# Substitutions in a nanobody against a transposase zinc-ribbon protein

A proline, with its rigid ring and exposed backbone carbonyl, marks the site on this transposase zinc-ribbon domain-containing protein from the Bacteroidota/Chlorobiota group. Its loop is flanked by helices and an N-terminal strand. All structures and binding outcomes here are computed rather than measured.

Target sequence: MADIKVDYEDLVLNLRKRFKDEETCLKFLADLKWKDGFVCKKCGHTNYCKGKTPYSRRCTRCKKEESATANTAFHRCKIPMIQAFEMALLVCKLPGYSSYQISKKMNIRQMTCYNFQKKVQLCMTDPEKEPVLAALSQI

Starting nanobody: QLQLVESGGGLVQAGGSMRLSCAASGFTNINIMGWHRQAPGKQRELVAKIIGQMAVYDDSVKGRFTISRDNTKNTVYLQMNSLKVEDTAVYYCAAIVLVDDEYYIYWGQGTQVTVSS

Co-folded model of the target and the binder:
Amino acid sequence: MADIKVDYEDLVLNLRKRFKDEETCLKFLADLKWKDGFVCKKCGHTNYCKGKTPYSRRCTRCKKEESATANTAFHRCKIPMIQAFEMALLVCKLPGYSSYQISKKMNIRQMTCYNFQKKVQLCMTDPEKEPVLAALSQI
Amino acid sequence: QLQLVESGGGLVQAGGSMRLSCAASGFTNINIMGWHRQAPGKQRELVAKIIGQMAVYDDSVKGRFTISRDNTKNTVYLQMNSLKVEDTAVYYCAAIVLVDDEYYIYWGQGTQVTVSS
């Protein structure tokens, strides 16, 4: 029975091939959020137009806007989106690292890593927010 | 010695159900447990994995298969419902373990699942 090492550096390299910038991250979130169609969270209407920010959608009935990051672990995220995706991978795809180990790997303050790690872990058990993390864990 | 032992495979008719089990022994901690399968002439592919409390499924089995884990026994289960002929494969248990800064993947020997029409 052969043991196969999974290299963190290879995982980050593969991540960055897929997610080159914030726009590709937002596109991934939007495509996943609305793969089955748009339904307004406020009024249930299904027609939309482009919102103000990239990959956001605006309900044509009640005008409520929803960003690609809304109702995900990445909502109001204080770290750059690419780093947030990497950290989310270290929580949901390669679990077991402490916030101290994440801080050392990514050169980000430990408290920032701790807070985001906790946020991701809570989202993993939230039926509304979990699907994005499950999809990301498969990349 | 670290060991993964699958059980529960066999022959079943299309539309039927089957439950696989995988018992892990010798591990102090397992970060991810899951199931992969390999059909004849194809590469081994992910079926389902469980990460903490989050279950992740390949699209081809979503809604039909359910993965669960009993942490007190270090055992993972795969409940397979509404089985199709294309589910025929050898099913492998996988355990992913973080040791120091590195992840290791351990595989079971596999259990044959055959779905007949």

Numbering is sequential along each chain, without an antibody scheme. Every substitution is made in the binder, on the best design so far.

## Tyrosine 103 to asparagine

Tyr103, in CDR3, pairs its backbone with target Val6, lies against Val6, Leu94 and Tyr97, and hydrogen-bonds to the backbone of Leu94 and Pro95. The asparagine variant shows a predicted loss in affinity.

Asn103 keeps the pairing and bonds to target Tyr97, but seems too short to reach the loop backbone. Despite new contacts elsewhere, the salt bridge from binder Asp101 to target Lys105 also disappears.

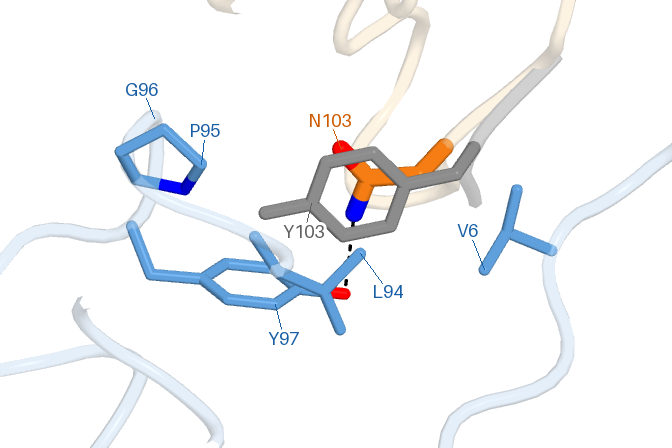
Tyrosine 103 (gray) to asparagine (orange), with target Val6, Leu94, Pro95 and Tyr97 (blue). Dashes in these pictures mark polar contacts in a single prediction; some don't hold up in repeat predictions, and the text doesn't count them.

## Tyrosine 104 to leucine

Tyr104, in CDR3, rests against target Lys5. With leucine, modelled binding comes out much weaker than for the best design so far.

No reliable complex emerges. A branched side chain may poorly replace a flat ring along the lysine's hydrocarbon stem.

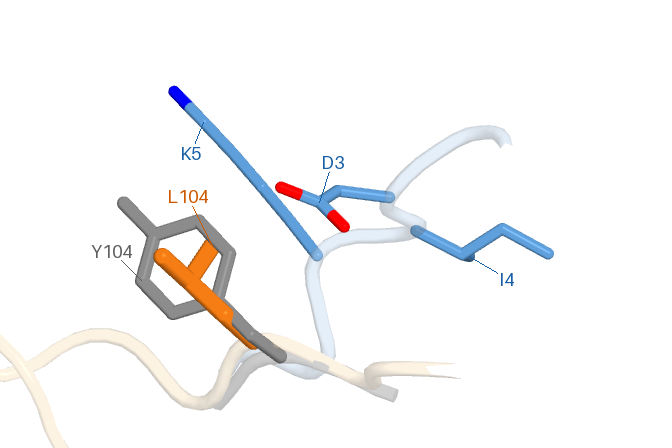
Tyrosine 104 to leucine, with target Asp3, Ile4 and Lys5.

## Isoleucine 51 to valine

Ile51, in CDR2, meets a hydrophobic patch formed by target Cys92, Pro95 and Met124. Carrying valine, the nanobody is predicted to bind more strongly, and the substitution is kept.

Val51 touches the same residues. It may fit more comfortably with one carbon fewer, though the contacts do not explain the gain.

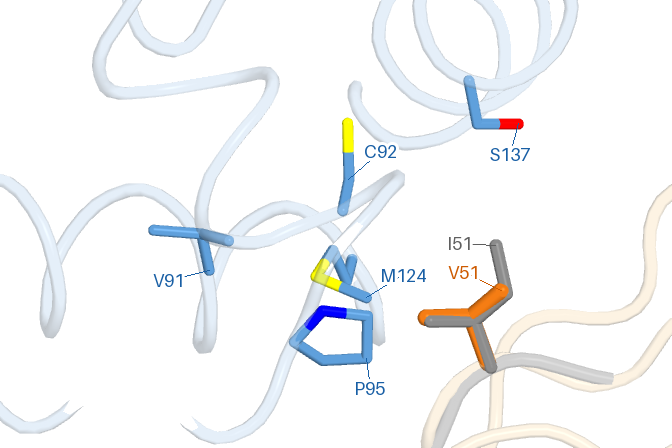
Isoleucine 51 to valine, with target Cys92, Pro95 and Met124.

## Aspartate 101 to tyrosine

Asp101, in CDR3, forms a salt bridge with target Lys105 and bonds through its backbone to target Tyr97. For tyrosine, binding is expected to fall sharply.

The variant cannot be placed with confidence, plausibly because a bulky neutral ring replaces the charge that complements the lysine.

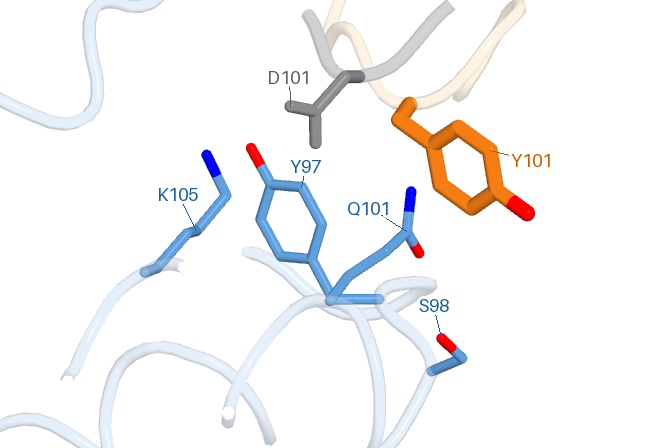
Aspartate 101 to tyrosine, overlaid on the earlier pose, with target Tyr97, Gln101 and Lys105.

## Asparagine 31 to phenylalanine

Asn31, in CDR1, hydrogen-bonds to the backbone of target Pro95. If phenylalanine replaces it, predicted binding goes down steeply.

The binding mode becomes uncertain. Phenylalanine cannot donate that bond and may crowd the loop.

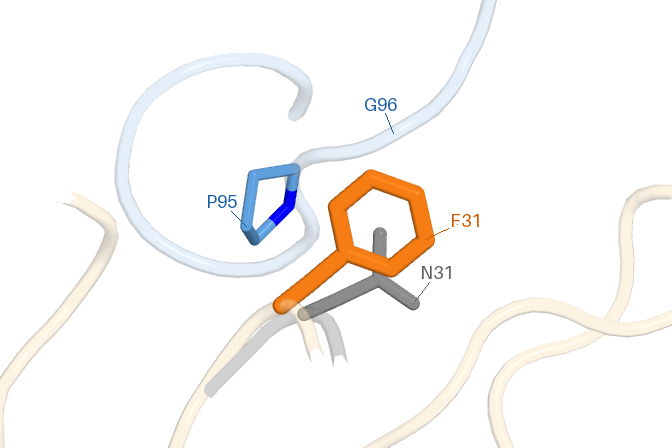
Asparagine 31 to phenylalanine, overlaid on the earlier pose, with target Pro95 and Gly96.

## Tyrosine 103 to methionine

Binder Tyr103 spans the target's strand at Val6 and its loop at Leu94, Pro95 and Tyr97. The methionine variant shows a large loss in computed affinity.

No dependable pose results. Methionine is flexible and has no side-chain donor, suggesting that hydrophobic bulk alone is insufficient here.

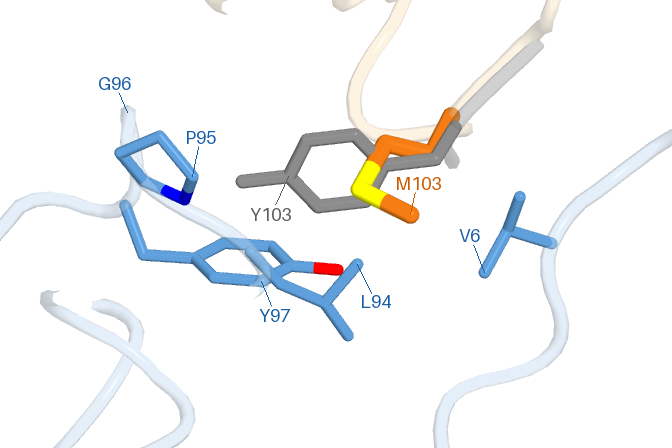
Tyrosine 103 to methionine, overlaid on the earlier pose, with target Val6, Leu94, Pro95 and Tyr97.

## Aspartate 101 to methionine

Binder Asp101 pairs its carboxylate with target Lys105. With methionine, predicted binding comes out far weaker.

The complex is poorly defined. Two differently shaped neutral residues now fare alike, which points to the missing charge.

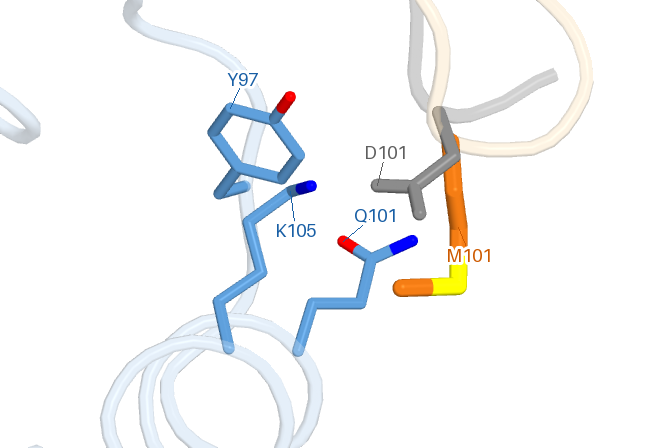
Aspartate 101 to methionine, with target Tyr97, Gln101 and Lys105.

## Isoleucine 96 to leucine

Ile96, in CDR3, has no consistent contact with the target. Carrying leucine, the nanobody is predicted to be a stronger binder, and Leu96 is retained alongside Val51.

Leu96 also lacks a lasting contact. However, the backbone of binder Asp100 gains a bond to target Gln101, while binder Tyr103 loses its bond to target Leu94. The benefit may be indirect, through the shape of CDR3.

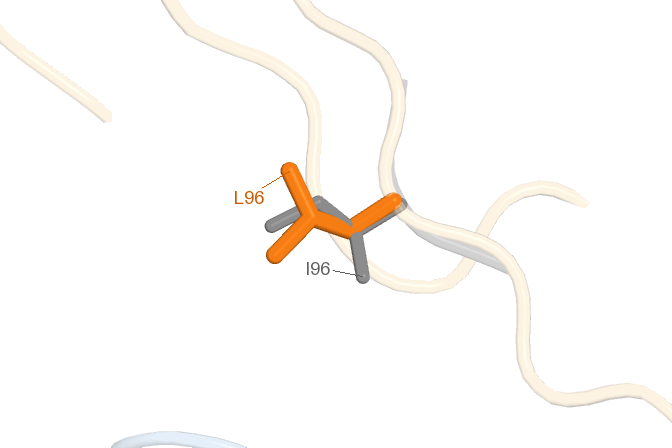
Isoleucine 96 to leucine, with no target residue near enough to draw.

## Tyrosine 104 to arginine

Binder Tyr104 lies along target Lys5. For arginine, the model expects binding to fall a long way.

The nanobody finds no convincing placement, perhaps because the new positive charge repels the lysine and the aromatic ring is gone.

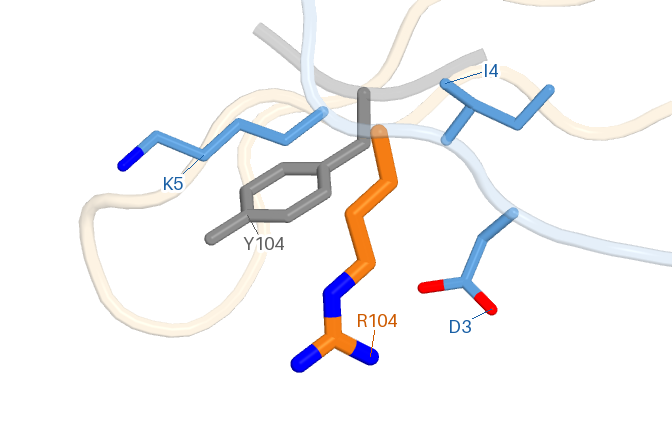
Tyrosine 104 to arginine, overlaid on the earlier pose, with target Asp3, Ile4 and Lys5.

## Lysine 49 to asparagine

Lys49, in CDR2, bonds to the backbone of target Ser137 but sits near the like charge of target Lys93. If asparagine is introduced, computed binding goes down sharply.

No trustworthy pose remains. Lysine's reach to that backbone may be worth more than relief from repulsion.

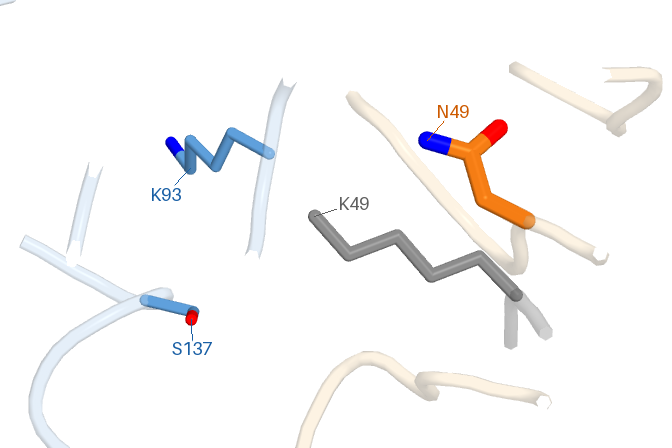
Lysine 49 to asparagine, with target Lys93 and Ser137.

## Tyrosine 104 to serine

Binder Tyr104 offers target Lys5 a broad surface. The serine variant shows a large predicted loss in affinity.

Its position on the target is unresolved. Serine retains a hydroxyl, so the ring appears to be the important part.

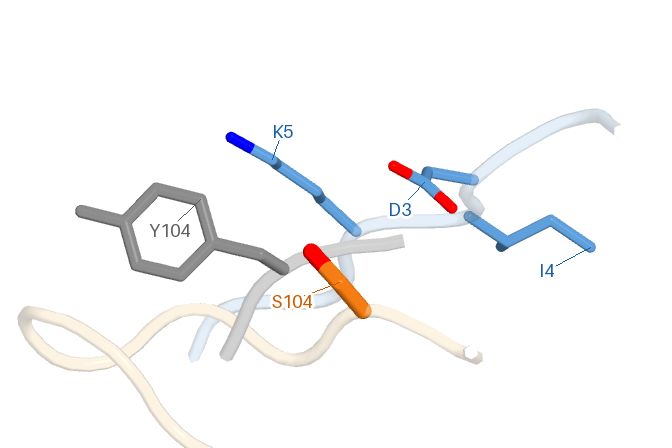
Tyrosine 104 to serine, with target Asp3, Ile4 and Lys5.

## Asparagine 31 to tyrosine

Binder Asn31 donates a hydrogen bond to the backbone of target Pro95. With tyrosine, modelled binding comes out weaker.

Tyr31 trades that bond for packing against target Pro95 and Gly96. Binder Tyr103 gains bonds to this loop, but binder Leu98 and Asp101 lose contacts with target Tyr97, as does binder Asp100 with target Gln101. The larger residue may shift CDR3.

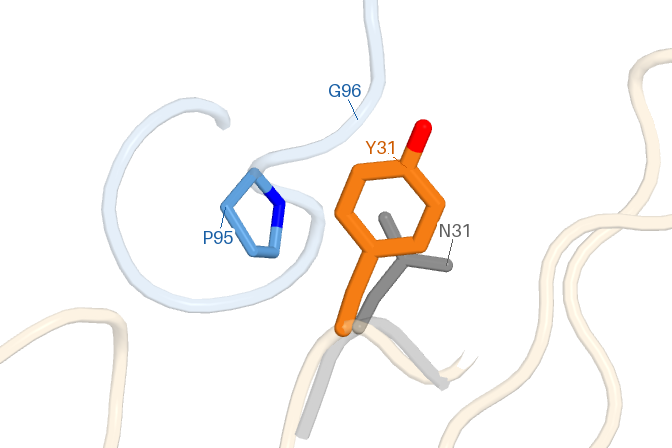
Asparagine 31 to tyrosine, with target Pro95 and Gly96.

## Tyrosine 106 to glutamate

Tyr106, in CDR3, contacts the target's N-terminus around Asp3. Carrying glutamate, the nanobody is predicted to be a far weaker binder.

No clear binding mode survives. Lost packing and repulsion from the aspartate could both contribute.

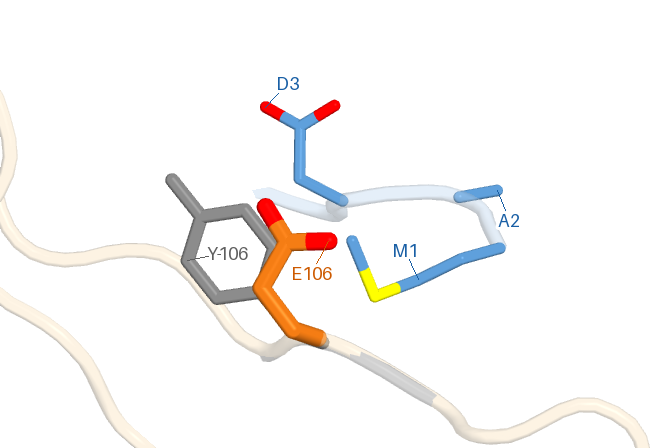
Tyrosine 106 to glutamate, overlaid on the earlier pose, with target Met1, Ala2 and Asp3.

## Tyrosine 103 to leucine

Binder Tyr103 sits among target Val6, Leu94, Pro95 and Tyr97, bonding to the proline's backbone. For leucine, binding is expected to fall steeply.

The interface cannot be modelled reliably. As with methionine, the likely deficit is a side chain able to form hydrogen bonds.

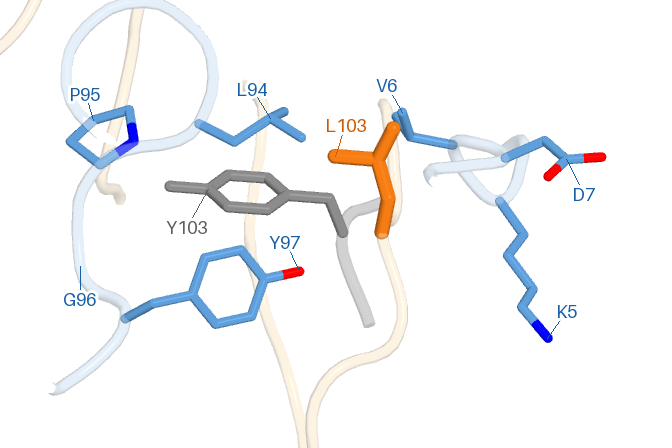
Tyrosine 103 to leucine, overlaid on the earlier pose, with target Val6, Leu94, Pro95 and Tyr97.

## Tyrosine 103 to histidine

In the best design so far, the Tyr103 side chain bonds to target Pro95 but only packs against Leu94 and Tyr97. If histidine takes its place, predicted binding goes up, and the substitution is carried forward.

His103 keeps the pairing with target Val6 and bonds to Tyr97 and to the backbone of both Leu94 and Pro95. Binder Asn31 and Leu96 now pack against target Pro95 and Leu94 respectively, and binder Asp101 replaces Asp100 in bonding to target Gln101. A compact polar ring seems to satisfy the loop while letting its neighbours settle closer.

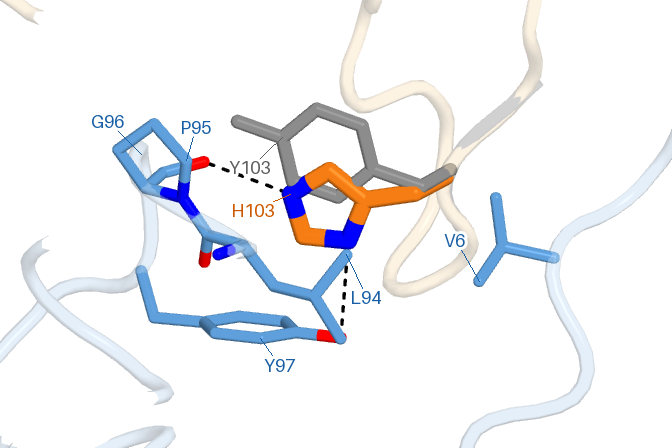
Tyrosine 103 to histidine, with target Val6, Leu94, Pro95 and Tyr97.

## Tyrosine 104 to phenylalanine

Binder Tyr104 still leans on target Lys5. The phenylalanine variant shows essentially no change in predicted affinity, so tyrosine stays.

Phe104 touches target Lys5 and Asp3, suggesting that the ring suffices without its hydroxyl.

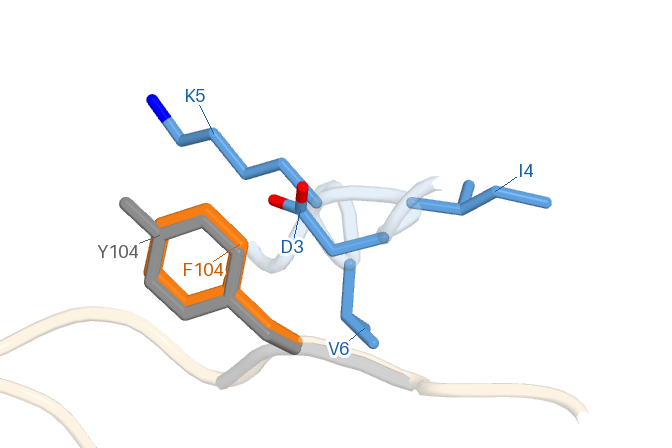
Tyrosine 104 to phenylalanine, with target Asp3, Ile4, Lys5 and Val6.

## Isoleucine 105 to valine

Ile105, in CDR3, pairs its backbone with target Ile4 and touches target Val6. With valine, computed binding comes out about equal, and isoleucine remains.

Val105 keeps the pairing but loses the Val6 contact, so the backbone probably matters most here.

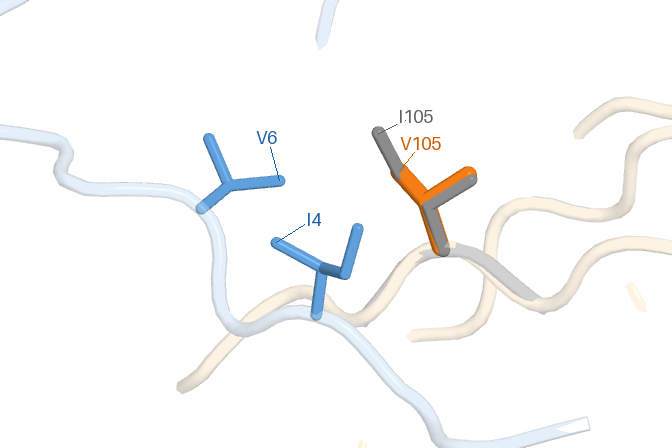
Isoleucine 105 to valine, with target Ile4 and Val6.

## The resulting interface

The best design overall combines isoleucine 51 to valine, isoleucine 96 to leucine and tyrosine 103 to histidine. Its interface is confidently modelled, and its predicted binding is far stronger than that of the start.

Final nanobody: QLQLVESGGGLVQAGGSMRLSCAASGFTNINIMGWHRQAPGKQRELVAKIVGQMAVYDDSVKGRFTISRDNTKNTVYLQMNSLKVEDTAVYYCAALVLVDDEHYIYWGQGTQVTVSS

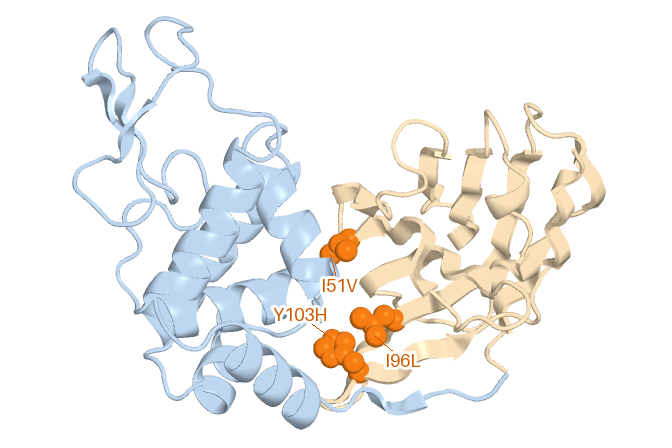
The final complex, with the target pale blue, the binder pale orange and the substituted side chains as orange spheres.

The predictions favor a CDR3 whose backbone at positions 103 and 105 pairs with the target's N-terminal strand. Position 103 does best with a hydrogen-bonding ring, especially histidine, facing the proline loop. An aromatic ring at 104 suits target Lys5, aspartate at 101 complements target Lys105, and tyrosine at 106 covers target Asp3. Leucine is preferred to isoleucine at 96.

Outside CDR3, the predictions favor a small polar Asn31 beside target Pro95, a compact Val51 on the hydrophobic patch and a long Lys49 reaching target Ser137. They disfavor aliphatic residues or asparagine at 103, nonaromatic residues at 104, neutral replacements at 101, bulky rings at 31, asparagine at 49 and glutamate at 106.